A helical minibinder against a Kutzneria activator-domain protein

The target is a bacterial transcriptional activator domain-containing protein from Kutzneria, possibly a single domain of it. Every structure and binding outcome described here is a computational prediction, and none comes from an assay.

Target sequence: MSERPSLVLLDGFALSVRGQHVELARSLQRLLAYVALHRVPSRLRTAAALWPDPQAERSLSRLRTALWRTSRLAVPVLVAEGERLRLAPQVRLDLDQLTKGREQRLAALVRRRHELLPGWYEDWVLERRQHTKLLYLRALERAAERELRQARYGRAVEATMAALRTEPLRETPHRLLIEIHLAEGNYTEALAAYQSYQRLLREELGIGPAPHVQQLVRRPPC

Starting binder sequence: GMEKVIRTVKALIVVVQDQGSEELRQKMKKYIEKNIEIVEKALEESSDPRIRFAARLGLRIVA

Folding the sequences together gives this model.
Amino acid sequence: MSERPSLVLLDGFALSVRGQHVELARSLQRLLAYVALHRVPSRLRTAAALWPDPQAERSLSRLRTALWRTSRLAVPVLVAEGERLRLAPQVRLDLDQLTKGREQRLAALVRRRHELLPGWYEDWVLERRQHTKLLYLRALERAAERELRQARYGRAVEATMAALRTEPLRETPHRLLIEIHLAEGNYTEALAAYQSYQRLLREELGIGPAPHVQQLVRRPPC
Amino acid sequence: GMEKVIRTVKALIVVVQDQGSEELRQKMKKYIEKNIEIVEKALEESSDPRIRFAARLGLRIVA
């Protein structure tokens, strides 16, 4: 029987211990999220970030209380290693599917938004959300390229459209969509995708697509 | 207004992040500098944390 703890940070916060959802106070959610995002943060930096106080000992005291509360869970989820904290090694973290460079299945990538902790406004979350978004976009683009190489055009479009919904102004998914249509022999659709991208850039920034994108739909001189 | 400027700053950051053109980077810097007072006001006064975060990114670029 698998009883590994599961920590979810994408599209919301959730902790499961021994297969059961665990309700946590916000302060404990912040502690688990902070440690997960910073991997092996020091006690001092963790306390200062989560409970800022001119007197560092007050921040550290609040961290000690929070650590004690996590130790009352049915299995360990945090471990202290001297002055550093980490997630217990058995904790499964959904974020690792993006940060560990693992190849992900297309169905898993497109089923959810993969937004880090939506609705959290702490500065350290906002900064990590941008990084997580880039990792997700890169994972979608790798999936699109993989599917394109294998001539699975519908799946390549699916991955590409997920990237466009995530970041509409990003060039790479627009270029991929054009390339996928060209590979299918659908020149009319490739041109329509290019023109849509061209309009978007003009409207938002007053610029045109880069020459290497323009060349994809340009008629050969011969 | 403030929303248009911040939206344009965000858009420029996205395009530069993916592309890397030095010409486009300079266009981005010039735009932020031209609108620096609006960007600073967005960071200090906006009630929207996403606008404040975008303003902070823009200011970091020209710092």

The 63-residue binder meets the target mainly through its first and third helices. On the first, Ala11, Leu12 and Val15 rest against the target's Leu205, while Val14 and Asp18 meet a target loop around Arg170. On the third, Phe53 lies along a target helix, and Arg56 and Arg60 pair with that helix's Asp123 and Glu127. Each variant makes one edit to the template, the best design so far, and is compared with it.

Leu43Ala shortens a residue in the binder's second helix that has no lasting contact with the target. The variant is favored by the calculation and becomes the template. Ala43 stays clear of the target too, and the only new contact brings the binder's Asp18 near the like-charged target Glu171. The contacts do not explain the gain.

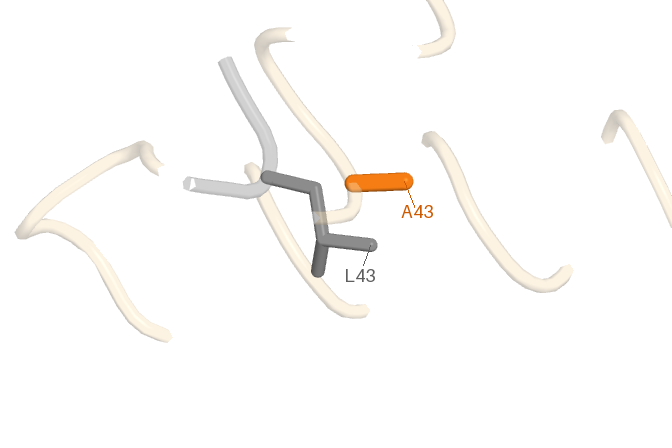
Leu43Ala, with no target residue near enough to draw; close-ups show the old side chain in gray, the new in orange and target residues in blue. Only one of the repeated predictions is pictured each time, with dashes for its possible hydrogen bonds; the text goes by what most predictions agree on, which may be fewer bonds.

Phe53Met replaces the binder ring that lies across the target's Leu126, Glu127 and Gln130. This variant is predicted to bind much more weakly. Methionine keeps Leu126 and Glu127 but misses Gln130. The binder's Arg52 gains a salt bridge to Asp123, while Gln17 loses a hydrogen bond to Gln130 and Arg60 its salt bridge. A flexible chain probably covers this surface less well than a flat ring.

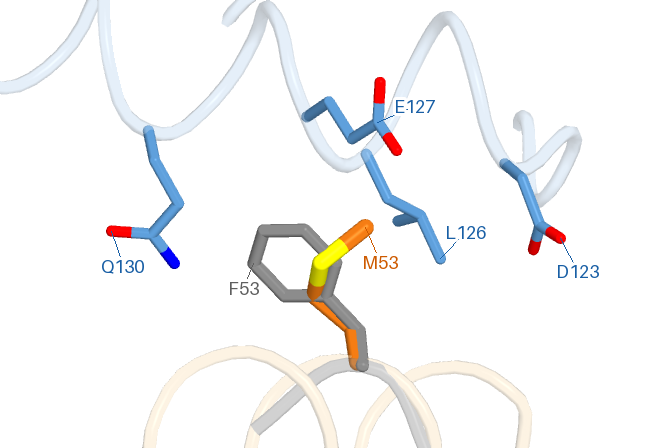
Phe53Met beside target Asp123, Leu126, Glu127 and Gln130.

Asp18His alters the binder residue that forms a salt bridge with the target's Arg170 and hydrogen bonds with Thr172 and the backbone of Glu171 and Thr172. The calculation disfavors it. Histidine still touches and hydrogen-bonds to Arg170, but the salt bridge and the other bonds disappear, suggesting that the site prefers a carboxylate.

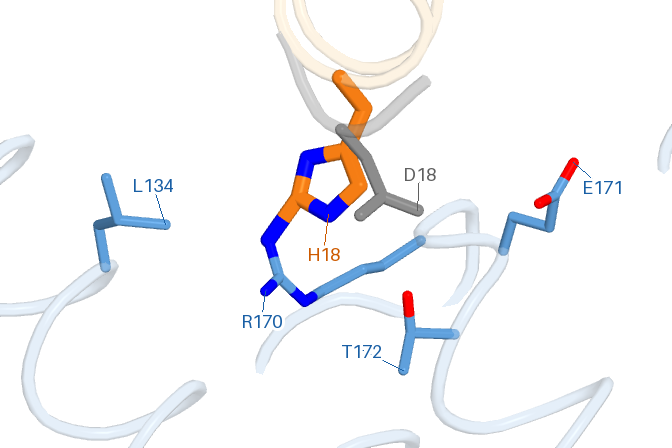
Asp18His beside target Arg170, Glu171 and Thr172.

Phe53Thr puts a small, polar side chain in place of the ring over the target's Leu126, Glu127 and Gln130. A much weaker binder is expected. Like methionine, threonine misses Gln130, and the binder's Gln17 again loses its bond to that residue. Arg60 keeps its salt bridge this time, so poor coverage around Gln130 is the likelier shared cause.

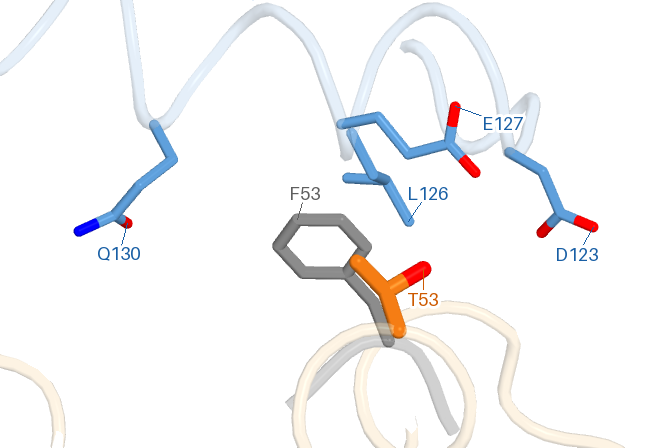
Phe53Thr beside target Leu126, Glu127 and Gln130.

Ala11Glu introduces a charge where the binder's methyl group touches the target's Leu205. The variant is strongly disfavored by the calculation. Glutamate leaves Leu205 for Leu169 and comes close to the target's Glu204. Repulsion between the acids, and the cost of placing a charge among leucines, plausibly account for the loss.

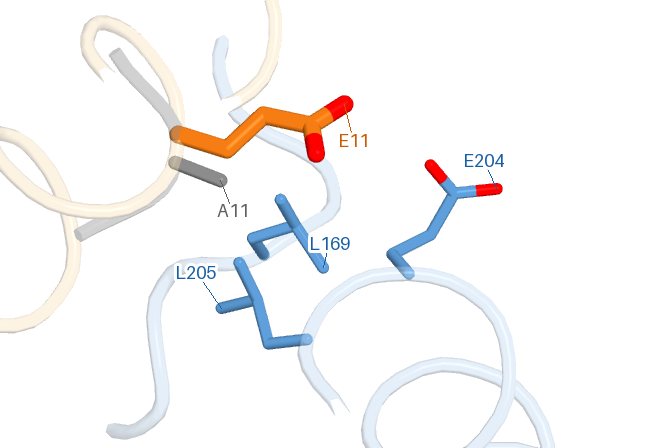
Ala11Glu beside target Leu169, Glu204 and Leu205.

Asp18Glu lengthens by one carbon the binder acid that engages the target's Arg170, Glu171 and Thr172. It is predicted to bind more tightly and is carried forward. Glutamate preserves the salt bridge and hydrogen bonds, and now rests against Glu171 without the close approach of like charges. The extra reach may seat the carboxylate more comfortably. Elsewhere, the binder's Leu24 meets the target's Ile207, and Gln19 gives up a hydrogen bond to Glu171.

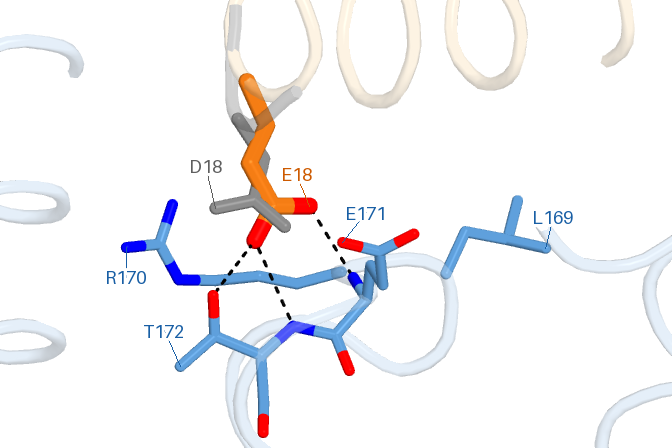
Asp18Glu beside target Leu169, Arg170, Glu171 and Thr172.

Glu44Asn removes a charge from the binder's second helix, at a position away from the interface. Predicted binding is essentially unchanged, and the template stands. Asparagine does not engage the target either, which probably explains the indifference.

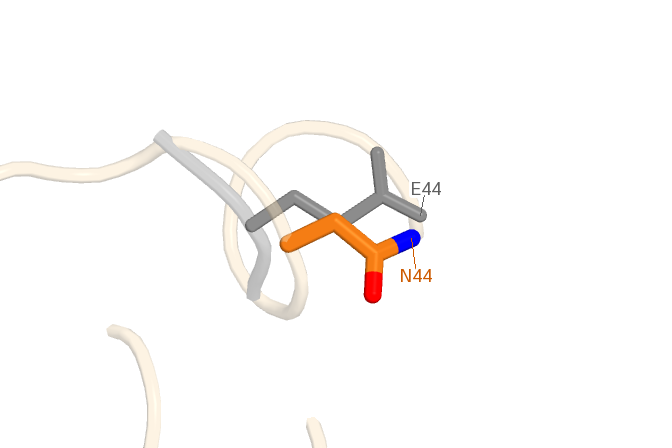
Glu44Asn, with no target residue close enough to show.

Leu57Ile swaps isomers in the binder's third helix, where leucine only grazes the target's Gln130. The calculation disfavors this heavily. Isoleucine loses that touch, the binder's Val14 parts from Leu169 and Arg60 from Glu127, while Gln19 regains its bond to Glu171. Branching next to the backbone may disturb how the binder's helices fit together, since the direct contact lost seems too small to explain the result.

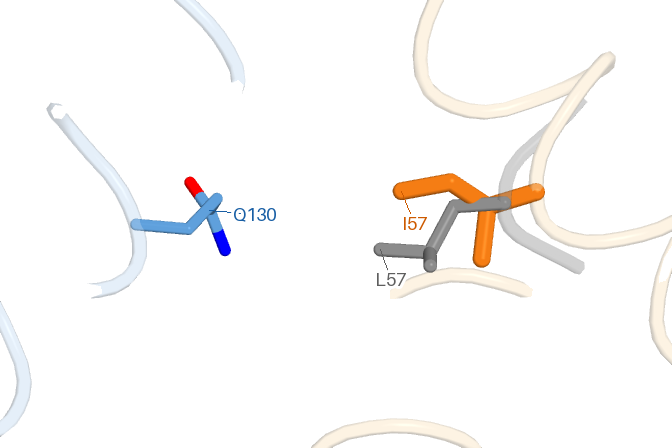
Leu57Ile beside target Gln130.

Glu18Pro replaces the binder acid bonded to the target's Arg170, Glu171 and Thr172. The variant is expected to be a far weaker binder. Proline merely brushes Arg170 and makes none of the polar bonds. Lacking a backbone amide hydrogen, it may also strain the helix.

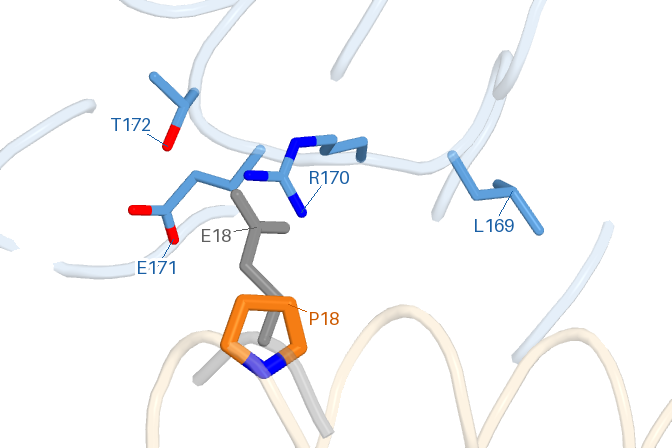
Glu18Pro beside target Leu169, Arg170, Glu171 and Thr172.

Leu12Trp enlarges a binder side chain that leans on the target's Leu205. Tighter binding is predicted, and this variant becomes the template. Tryptophan keeps the same partner, while the binder's Leu24 and Lys27 lose touch with the target's Ile207. The broad indole may bury more nonpolar surface at Leu205, though no new contact confirms this.

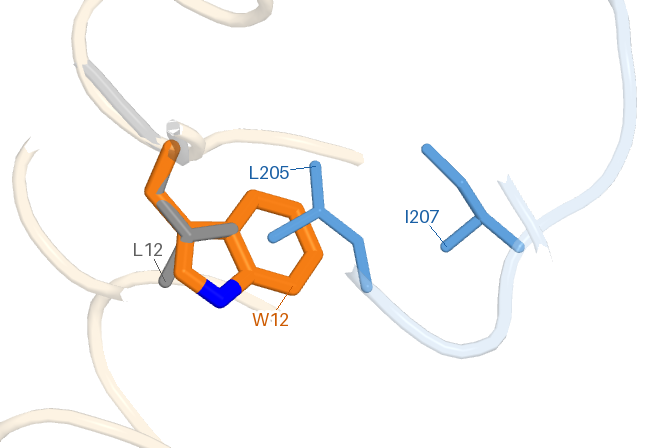
Leu12Trp beside target Leu205 and Ile207.

Phe53Tyr adds a hydroxyl to the binder ring covering the target's Leu126, Glu127 and Gln130. The calculation has no clear preference, so phenylalanine stays. Tyrosine retains the same partners, including the Gln130 that methionine and threonine miss, supporting the inference that the aromatic ring is what matters.

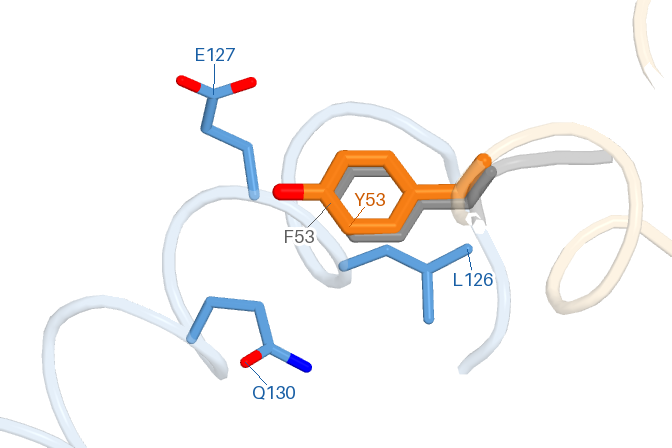
Phe53Tyr beside target Leu126, Glu127 and Gln130.

Glu18Ile puts a hydrocarbon in place of the binder's acid, which in the current template bonds to the target's Arg170, Glu171 and Thr172 and lies near the like-charged Glu141. Binding is predicted to be much weaker. Isoleucine rests on Arg170 without any polar bond, and the binder's Val14 loses that arginine. Relief from Glu141 apparently cannot repay the lost bonds.

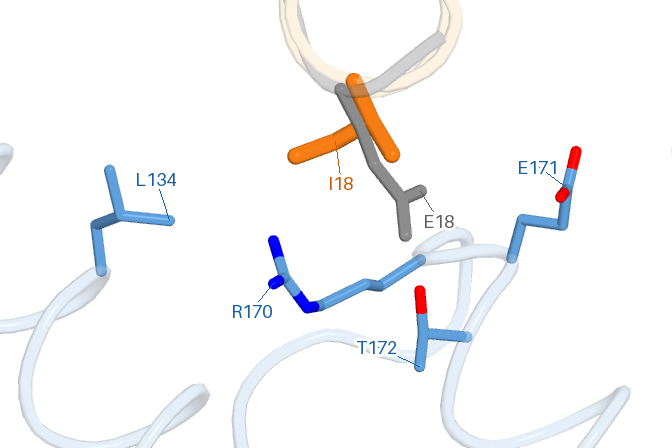
Glu18Ile beside target Arg170, Glu171 and Thr172.

Glu18Tyr offers a ring and a hydroxyl in place of the carboxylate held by the target's Arg170, Glu171 and Thr172. This variant is expected to be a weaker binder, although the loss is smaller than with isoleucine or proline. Tyrosine only skims Arg170, and Val14 again separates from it. A neutral polar group seems no substitute for the acid.

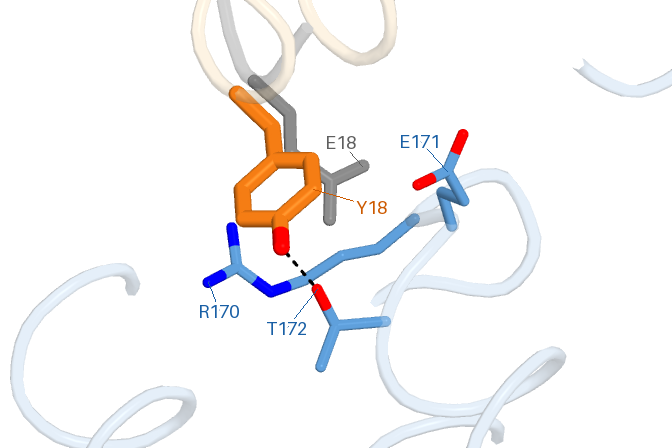
Glu18Tyr beside target Arg170, Glu171 and Thr172.

Gln17Asn shortens a binder amide that now makes only glancing contact with the target's Gln130. The variant is predicted to bind about as well as the template and is not adopted. Asparagine falls short of Gln130, so this light contact probably contributes little.

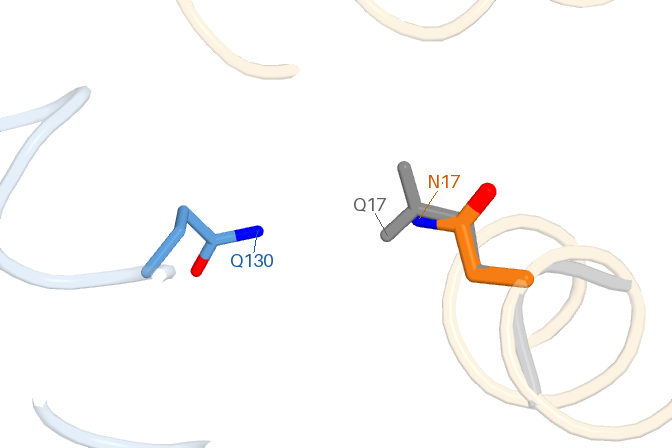
Gln17Asn beside target Gln130.

Ala11Phe places a large ring where the binder's alanine meets the target's Leu205. The calculation finds little difference, and alanine remains. Phenylalanine keeps Leu205 and adds Leu169 and Glu204, so extra contacts need not improve a design. Because bulk is tolerated, the penalty for glutamate here more likely reflects charge than size.

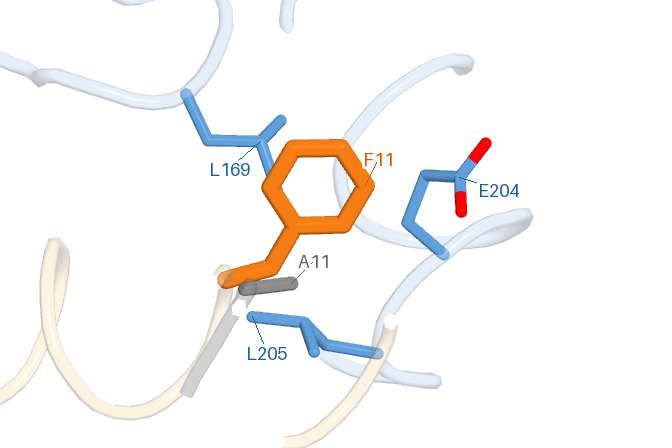
Ala11Phe beside target Leu169, Glu204 and Leu205.

Ile13Leu rearranges a side chain in the binder's first helix that lightly touches the target's Gln130. No real change in binding is expected, and the template is kept. Leucine lets go of Gln130, again suggesting that a marginal contact there is dispensable.

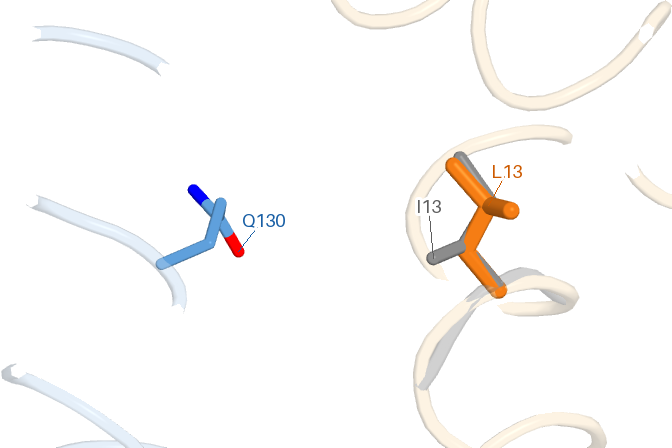
Ile13Leu beside target Gln130.

Arg60Lys keeps the positive charge of the binder residue that pairs with the target's Glu127. Predicted binding stays about level, and arginine is retained. Lysine forms no persistent contact, so the salt bridge appears to be worth little. Its loss is therefore unlikely to explain the penalties for Phe53Met and Leu57Ile.

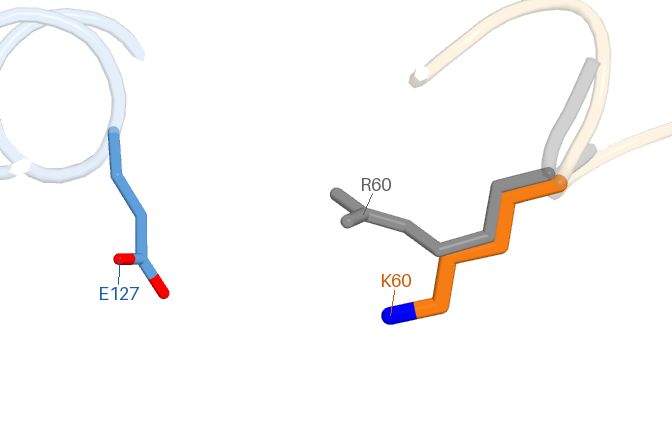
Arg60Lys beside target Glu127.

The best design combines Leu43Ala, Asp18Glu and Leu12Trp. It is predicted to bind much more tightly than the starting design, with a confidently modelled interface.

Final binder sequence: GMEKVIRTVKAWIVVVQEQGSEELRQKMKKYIEKNIEIVEKAAEESSDPRIRFAARLGLRIVA

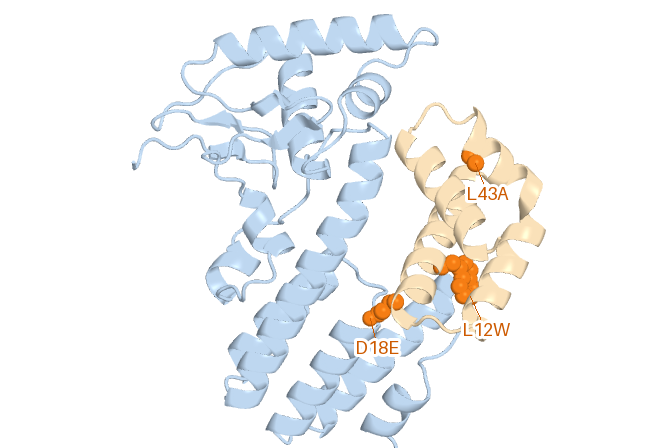
The final complex, with the target in pale blue, the binder in pale orange and side chains that differ from the start as orange spheres.

The predictions favor an acid at binder position 18, preferably glutamate, to pair with the target's Arg170 and accept hydrogen bonds from Glu171 and Thr172; every uncharged replacement tried fares worse. They favor an aromatic ring at position 53, either phenylalanine or tyrosine, that spans the target's Leu126, Glu127 and Gln130, and they disfavor methionine and threonine there. Against the target's Leu205 they favor nonpolar side chains, with tryptophan at position 12 and alanine or phenylalanine at 11, where an acid near the target's Glu204 is best avoided. The binder's Val14, Val15 and Arg56 also contact the target but are untested.

Beyond the main contacts, the calculation prefers alanine to leucine at binder position 43 and leucine to isoleucine at 57, while accepting conservative changes at 13, 17, 44 and 60.